Side-chain substitutions in an antibody Fv modelled against a cupin protein

The target is a cupin domain-containing protein from Bacteroidota, possibly a single domain of it: MNIAKEITFNVDKPFVLPIRKTETVHIFALGLLKEQIFAKHKTQIPALLVVLQGSILFRINSEEIRLAALDTYQIPIDTEHDVTGLDEENIFMITKEKA

The starting antibody Fv: VH: QVQLVQSGAEVKKTGSSVKVSCKASGYLFALLSIHWVRQAPGQALEWMGHFRPLKDKAKYNDKFKGRVTLTVDRSMSTAYMELSSLRSEDTAMYYCKTSNALDPYWGQGTMVTVSS VL: DIVMTQSPDSLAVSLGERATINCKSSQSIYNKHGKSIVVTWYQQKPGQPPKLLIYWNSKRASGVPDRFSGSGSGTDFTLTISSLQAEDVAVYYCQNYKFYPWTFGQGTKVEIK

This is the structural model for those sequences.
Amino acid sequence: MNIAKEITFNVDKPFVLPIRKTETVHIFALGLLKEQIFAKHKTQIPALLVVLQGSILFRINSEEIRLAALDTYQIPIDTEHDVTGLDEENIFMITKEKA
Amino acid sequence: QVQLVQSGAEVKKTGSSVKVSCKASGYLFALLSIHWVRQAPGQALEWMGHFRPLKDKAKYNDKFKGRVTLTVDRSMSTAYMELSSLRSEDTAMYYCKTSNALDPYWGQGTMVTVSS
Amino acid sequence: DIVMTQSPDSLAVSLGERATINCKSSQSIYNKHGKSIVVTWYQQKPGQPPKLLIYWNSKRASGVPDRFSGSGSGTDFTLTISSLQAEDVAVYYCQNYKFYPWTFGQGTKVEIK
């Protein structure tokens, strides 16, 4: 699978590409156009975010963090966050792993 | 360090074509779009288009009516802009650049002079 | 195409004084959700490529001094230099980064009075 080839960017909503799901691991990629928001949420499962293409604005605890391609961020549990696409076409991957 | 090095200045006649190269280093070439922007002497900047290496696709400013062709050679980490059917109004400094959103890197510019 | 019109075309300001540059778009530049205004500001010094100052209307690029600020909404946008420094002598461009094609204003030259 090539993530960039499998992702379709939609003007109406973020595109979610499933990669792997087991009882303990959930991996998916997101495609965001400029200005698109992967909406506010929080999770009980620790997550690692990896930017694959473009750049994103990551908002957490009233902070804005700019992440470019190949930057990573460890998303803490129980903390509201959202992601906004900054470049034309942005791809990031989320890995969730249950303890 | 990210670096974009463009090919040298060109003098062309009306009706001919020019192809400007932009060699990238210091980052993974496929991960950033390459934009082309020109600036005629004493004039505003003008966005010509961009190329997305991972999608192997370009998007163009329709103002150029298909006269612009954007390509890349990923093995050489090099982007190309070809402008055909040159007019005197195409006399400008041509820039390649990375991403518009975060810390964009610019080439040094390539002066293209078009005369009859 | 969205036309970006800057005013004034040139501006002379004394060192340490405020410089204000206006940019007007031919159409409203709103996010459909009302959340983001995608207008960009560049600084260009002679013989150099443009340098990013402000993205998304009001967000300063990395390394840009806090004397630079952007604001505005709808069709009216402003770049402000709160205390002009000698190194701020340049041409400033606004850019529509919302809708294709991404058009630039004609530029505003800032000089020391």

Residues are numbered sequentially along each chain, not by an antibody convention. All structures and binding effects described here are computed, not measured.

The site consists mostly of strands and loops. It includes the target's acidic Glu35, Glu64 and Asp87–Glu88–Glu89 run, basic Lys34 and Arg66, polar Gln53, and nonpolar Ala69, Leu70 and Leu86. The starting heavy chain covers target Ala69, Leu70 and Leu86 and reaches toward the N-terminus, while the light chain meets target Lys34, Glu35, Glu64, Arg66 and Glu88. Each mutant is made from, and compared with, the baseline: the best design up to that point.

Mutant 1. Heavy-chain Leu28→Phe + Leu31→Phe + light-chain Tyr55→Asp + Tyr100→Arg sharply decreases predicted affinity. In the baseline, both leucines rest against target Leu70, light-chain Tyr55 hydrogen-bonds to target Arg66, and light-chain Tyr100 grazes target Glu88. The mutant yields no reliable model of the complex, so its contacts cannot be read and no one substitution can be blamed.

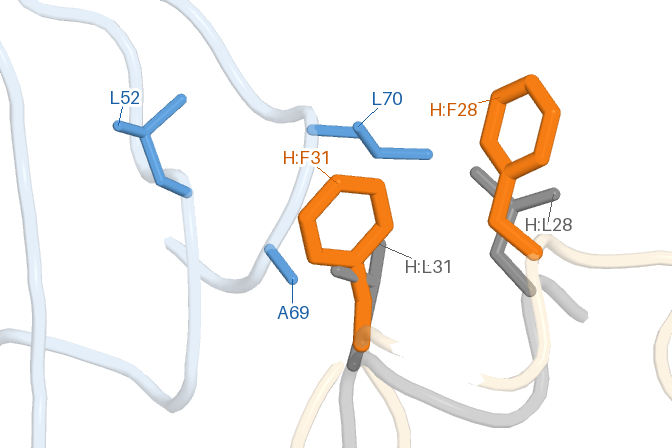
Heavy-chain Leu28→Phe + Leu31→Phe near target Leu52, Ala69 and Leu70, with old side chains in gray, new ones in orange and target residues in blue. Only one of the repeated predictions is pictured each time, with dashes for its possible hydrogen bonds; the text follows the consensus of the predictions, so the two can differ.

Mutant 2. Heavy-chain Lys55→Leu + light-chain Asn31→Thr + Ser36→Lys + Tyr97→His is a much poorer predicted binder. Heavy-chain Lys55 had donated hydrogen bonds to the backbone of target Ala4 and Ile7, which a leucine side chain cannot do. Light-chain Tyr97 had engaged target Lys34 and Glu88, and light-chain Asn31 and Ser36 had brushed target Glu35. The mutant cannot be placed with confidence, and the cause remains open.

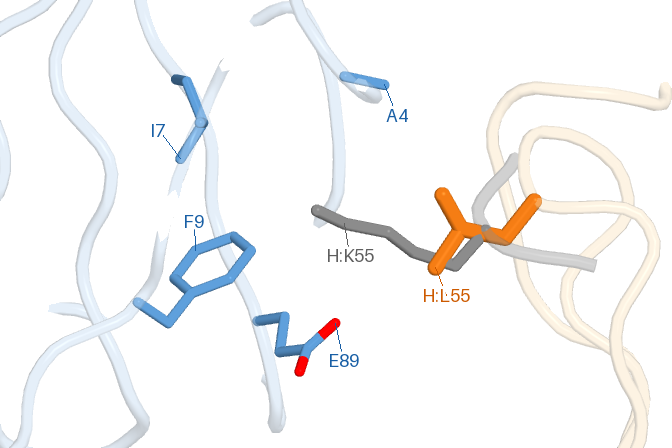
Heavy-chain Lys55→Leu with target Ala4, Ile7, Phe9 and Glu89.

Mutant 3. With light-chain Lys98→Pro, computed binding goes down steeply. This CDR-L3 lysine forms a salt bridge with target Glu35, and no dependable binding geometry emerges without it. Proline both removes the charge and constrains the backbone, so the lost ion pair, a distorted loop or both could be responsible.

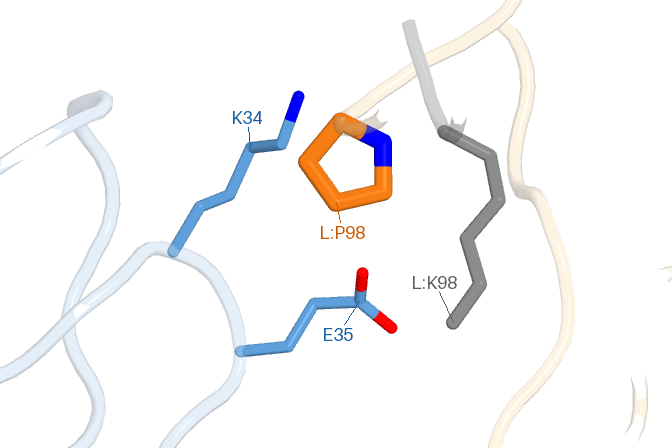
Light-chain Lys98→Pro, superimposed on the earlier pose, beside target Lys34 and Glu35.

Mutant 4. Light-chain Gly34→Ser improves predicted binding. The CDR-L1 glycine had no persistent contact, whereas serine lies against target Glu35, although light-chain Val38 loses touch with target Lys34. A small hydroxyl side chain plausibly suits the edge of a carboxylate, adding contact with little bulk. This mutant becomes the baseline.

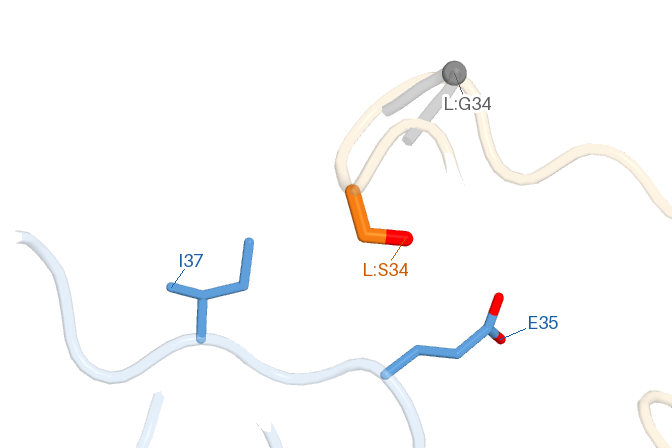
Light-chain Gly34→Ser near target Glu35 and Ile37, with the old binder superimposed on the new pose.

Mutant 5. Predicted affinity decreases greatly with heavy-chain Ser99→Arg + light-chain Ser34→Phe + Tyr55→Arg + Tyr97→Thr, and no trustworthy complex is obtained. Bulky residues replace the serines beside target Asp87, Glu88 and Glu35, a positive charge is introduced where light-chain Tyr55 met target Arg66, and the ring against target Lys34 and Glu88 is removed. Crowding and repulsion are both possible, but cannot be separated.

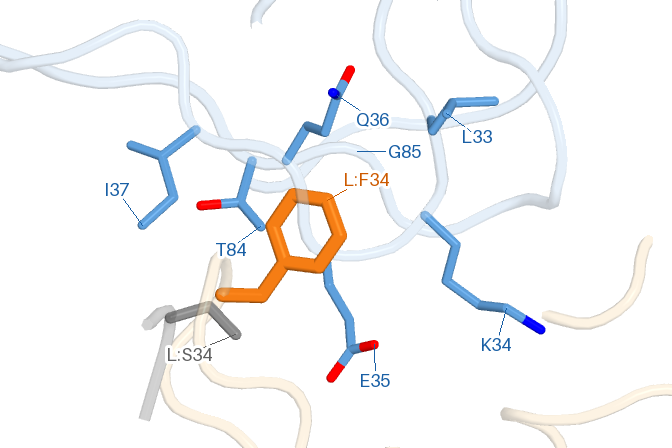
Light-chain Ser34→Phe, superimposed on the earlier pose, with target Leu33 to Ile37, Thr84 and Gly85.

Mutant 6. Heavy-chain Arg52→Asn is a better predicted binder. The CDR-H2 arginine had a salt bridge with target Glu89; asparagine instead hydrogen-bonds to both Glu89 and Gln53. Further hydrogen bonds appear from the heavy-chain Ala30 backbone to target Gln53, between the backbones of heavy-chain Leu31 and target Gly54, and from heavy-chain His35 to target Glu88. The shorter side chain may let the heavy chain settle closer, outweighing the ion pair. Asn52 is carried forward.

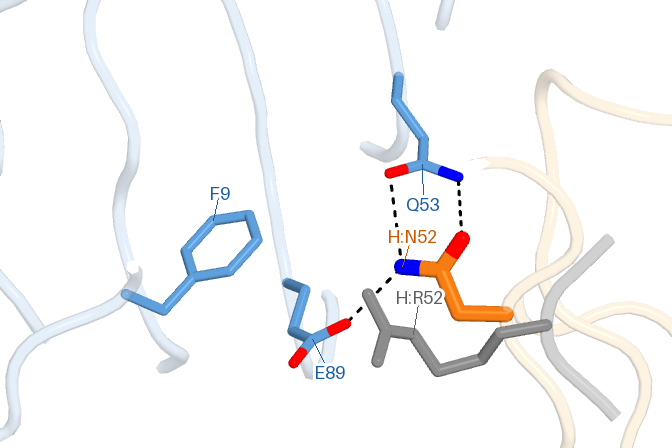
Heavy-chain Arg52→Asn with target Phe9, Gln53 and Glu89.

Mutant 7. Heavy-chain Ser99→Asp reduces predicted binding. The serine now hydrogen-bonds to target Glu88. Aspartate reaches that residue's backbone, but brings a negative charge close to both Asp87 and Glu88. Hydrogen bonds to target Glu88 also shift from heavy-chain His35 and light-chain Tyr97 to light-chain Tyr100 and Trp102. Charge repulsion is the likely cost, and the serine stays.

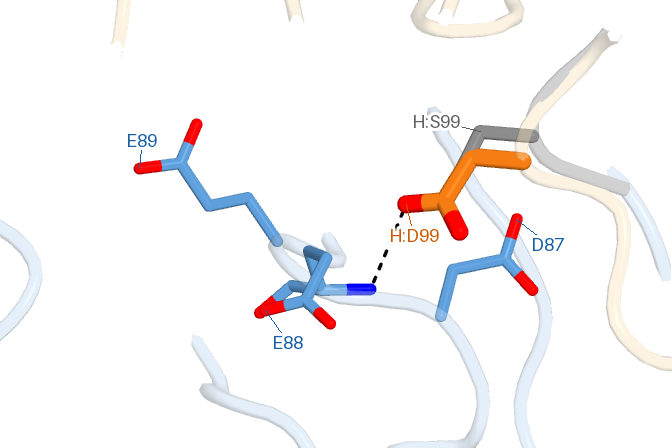
Heavy-chain Ser99→Asp with target Asp87, Glu88 and Glu89.

Mutant 8. Computed binding goes down for heavy-chain Leu31→Val + Ala101→Ser + light-chain Asn31→Gln + Ser34→His. On the heavy chain, Val31 keeps target Ala69 but no longer reaches Leu70, and Ser101 trades nonpolar contact with target Leu86 for a hydrogen bond to its backbone. On the light chain, Gln31 still bonds to target Glu35, but His34 leaves Glu35 and Ile37 for Arg59 and Thr84, and Ser36 loses its bond to Glu35. The new contacts apparently fail to repay these losses, though no single substitution is isolated.

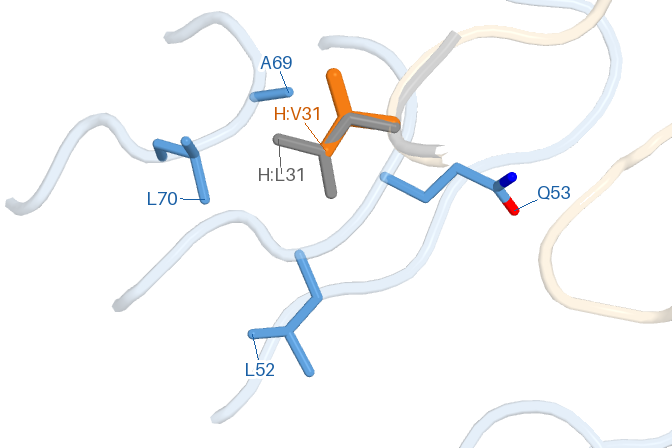
Heavy-chain Leu31→Val with target Leu52, Gln53, Ala69 and Leu70.

Mutant 9. Light-chain Tyr55→Leu is a poorer predicted binder. The framework tyrosine lies against target Arg66 and hydrogen-bonds to it, while leucine makes no lasting contact. Bonds from the light-chain Arg60 backbone to target Arg66 and from light-chain Ser34 to target Glu35 also vanish. An aromatic ring with a hydroxyl seems to suit a guanidinium group better than an aliphatic side chain does.

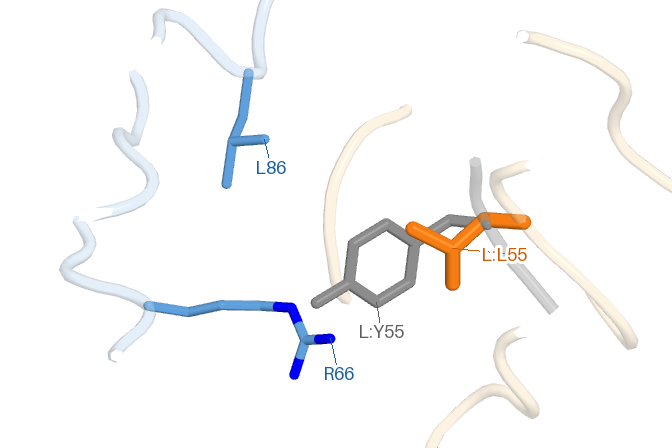
Light-chain Tyr55→Leu with target Arg66 and Leu86.

Mutant 10. Heavy-chain Leu28→Ile leaves predicted binding essentially unchanged. In this baseline the leucine only skims target Leu70, and its isomer does the same, so the branching of the side chain probably matters little. The baseline keeps leucine.

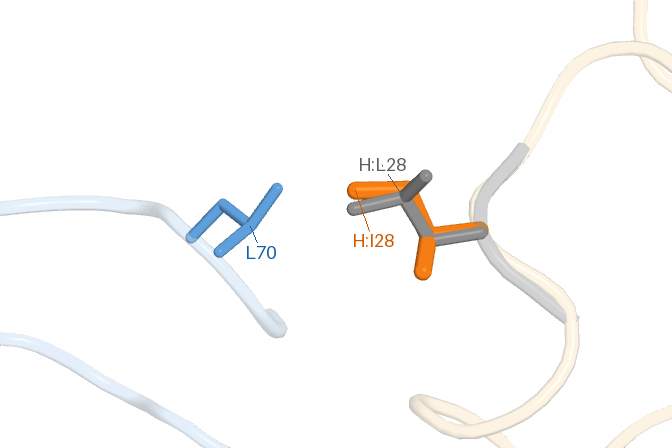
Heavy-chain Leu28→Ile with target Leu70.

Mutant 11. Predicted affinity increases with heavy-chain Ser33→Ile + Ala101→Asn + light-chain Tyr97→Ser + Trp102→Tyr. In CDR-L3, Ser97 keeps the backbone hydrogen bond to target Lys34 but gives up Glu88. Light-chain Tyr102 retains the tryptophan's contact with target Glu88 and adds hydrogen bonds to both Lys34 and Glu88, perhaps taking over the old tyrosine's role. On the heavy chain, Ile33 gains contact with target Gln53, Asn101 only brushes target Ala68 and Asp87, and Tyr27 bonds to the target Ala69 backbone as the backbone bonds of Ala30 and Leu31 disappear. The credit belongs to the set, and all four enter the baseline.

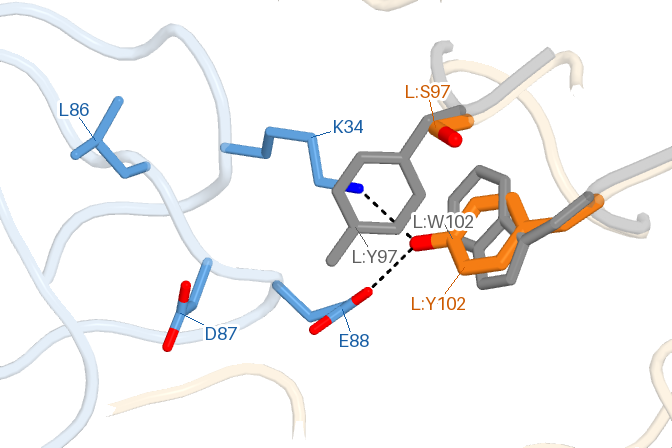
Light-chain Tyr97→Ser + Trp102→Tyr with target Lys34, Leu86, Asp87 and Glu88.

Mutant 12. Light-chain Ser36→Arg greatly reduces predicted binding. Serine hydrogen-bonds to target Glu35, whereas the long arginine ends up near the like-charged target Arg59. Light-chain Lys98 also loses its salt bridge to target Glu35, and light-chain Val38 its contact with target Lys34. The arginine appears to unsettle the surrounding network.

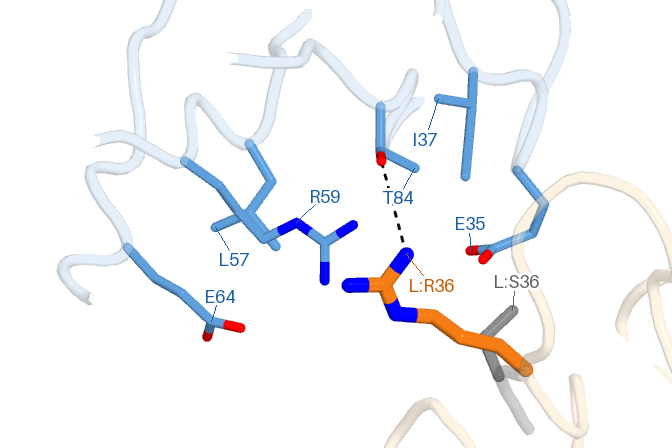
Light-chain Ser36→Arg with target Glu35, Ile37, Leu57, Arg59, Glu64 and Thr84.

Mutant 13. Heavy-chain Leu54→Phe + Ser99→Leu + light-chain Ser34→Tyr + Tyr55→Phe is a far poorer predicted binder. Heavy-chain Phe54 keeps target Gln53 but loses Ala4. The other substitutions retain or add surface contact but remove hydrogen bonds: heavy-chain position 99 to target Glu88, light-chain 34 to target Glu35, and light-chain 55 to target Arg66. Heavy-chain Asn52 also releases target Gln53 and Glu89. Taken together, this suggests that greasy bulk is a poor replacement for polar pairing here.

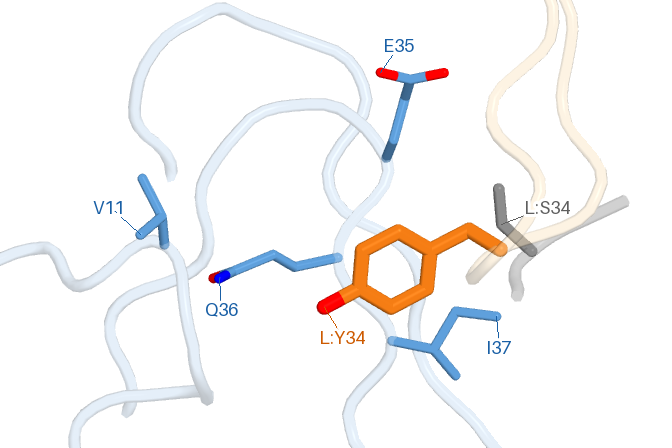
Light-chain Ser34→Tyr with target Val11, Glu35, Gln36 and Ile37.

Mutant 14. With heavy-chain His50→Asn, predicted affinity decreases. Histidine rests against target Glu88; asparagine hydrogen-bonds to it, and heavy-chain Lys59 adds a salt bridge to the same residue. These seemingly favorable contacts do not explain the result, although the ring may fill the space better. His50 stays.

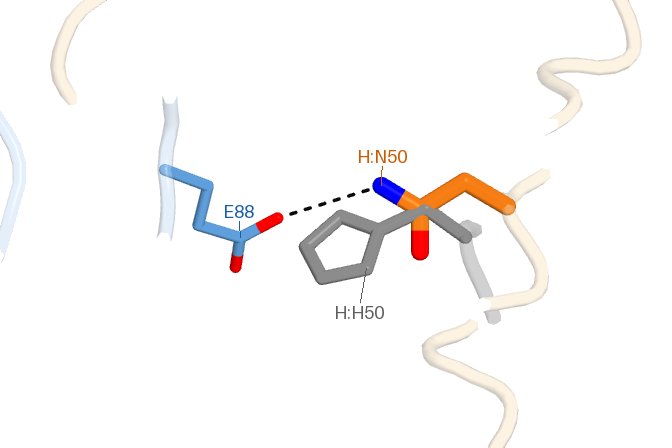
Heavy-chain His50→Asn with target Glu88.

Mutant 15. Computed binding goes up with heavy-chain Lys57→Thr. The lysine had no stable contact and threonine only grazes target Glu89, so the contacts offer little explanation. An indirect effect on the shape of CDR-H2 is possible. Thr57 joins the baseline.

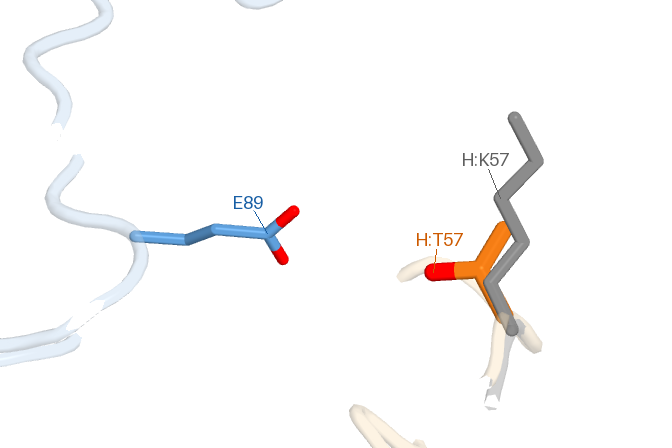
Heavy-chain Lys57→Thr with target Glu89.

Mutant 16. Light-chain Ser36→Arg, now on the Thr57 baseline, reduces predicted binding, though less severely than before. This time arginine replaces the serine's hydrogen bond with a salt bridge to target Glu35, but heavy-chain His35 and Ser99 lose their bonds to target Glu88. In both backgrounds, then, the large side chain seems to disturb other contacts, whether or not it finds an acidic partner.

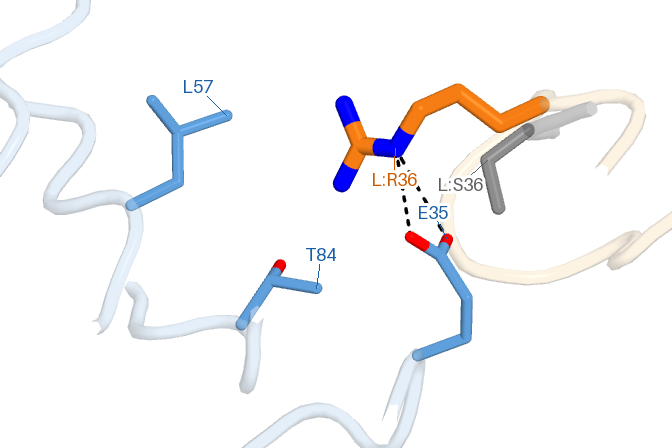
Light-chain Ser36→Arg with target Glu35, Leu57 and Thr84.

Mutant 17. Predicted binding is about the same with light-chain Lys98→Arg. Arginine preserves the salt bridge to target Glu35 and adds some surface contact. Read alongside the proline mutant, this suggests that either long, positive side chain serves. The lysine is retained.

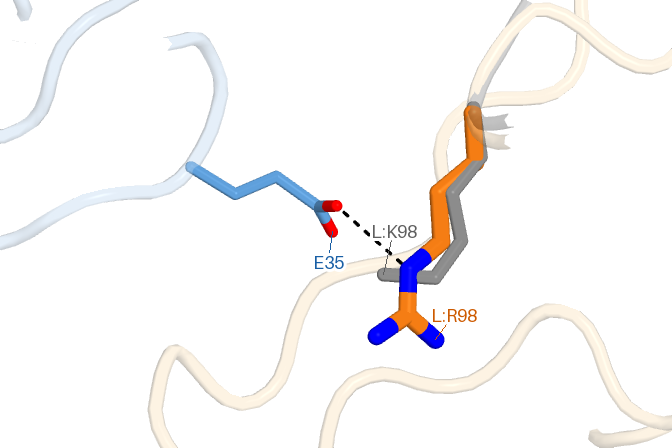
Light-chain Lys98→Arg with target Glu35.

The best design is mutant 15, a far better predicted binder than the starting Fv, with a confidently modelled interface. It carries heavy-chain Ser33→Ile + Arg52→Asn + Lys57→Thr + Ala101→Asn and light-chain Gly34→Ser + Tyr97→Ser + Trp102→Tyr.

Its sequence: VH: QVQLVQSGAEVKKTGSSVKVSCKASGYLFALLIIHWVRQAPGQALEWMGHFNPLKDTAKYNDKFKGRVTLTVDRSMSTAYMELSSLRSEDTAMYYCKTSNNLDPYWGQGTMVTVSS VL: DIVMTQSPDSLAVSLGERATINCKSSQSIYNKHSKSIVVTWYQQKPGQPPKLLIYWNSKRASGVPDRFSGSGSGTDFTLTISSLQAEDVAVYYCQNSKFYPYTFGQGTKVEIK

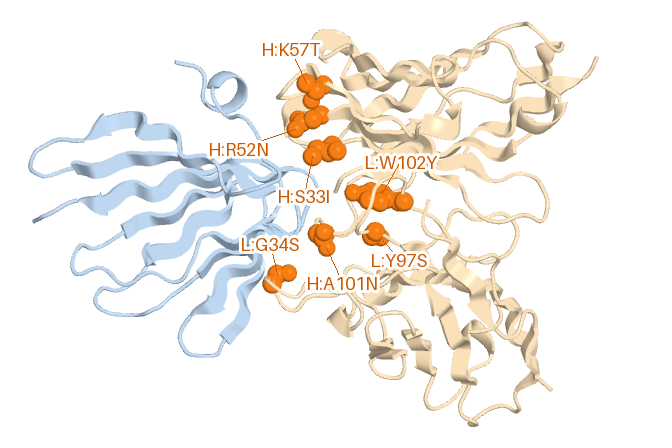
The whole final complex, with the target in pale blue, the binder in pale orange and side chains that differ from the start as orange spheres.

Against this target, the predictions favor closely fitted polar side chains around the acidic residues. Target Glu88 takes hydrogen bonds from heavy-chain His35 and Ser99 and light-chain Tyr102, with the heavy-chain His50 ring alongside. Target Glu35 suits light-chain Asn31, a small Ser36 and a positive residue at 98, with light-chain Ser34 nearby against target Ile37. Target Gln53 and Glu89 prefer asparagine to arginine at heavy-chain 52, and heavy-chain Thr57 is favored for reasons that remain unclear.

In the final model, heavy-chain Asn101 bonds to target Arg66, Leu86 and Asp87, and heavy-chain Lys55 to the backbone near the target's N-terminus. Salt bridges join heavy-chain Asp103 to target Arg66 and light-chain Lys59 to target Glu64. Nonpolar contact comes from heavy-chain Leu31 on target Leu70, heavy-chain Leu54 on target Ala4, and light-chain Trp56 across target Thr84 to Leu86.

The predictions disfavor an acid at heavy-chain 99, asparagine at heavy-chain 50, arginine at light-chain 36, proline at light-chain 98 and leucine in place of light-chain Tyr55. Large rings at light-chain 34 are also suspect, although they were tried only in combinations. An added salt bridge or hydrogen bond does not by itself raise predicted affinity, so each substitution is best judged together with the contacts it displaces.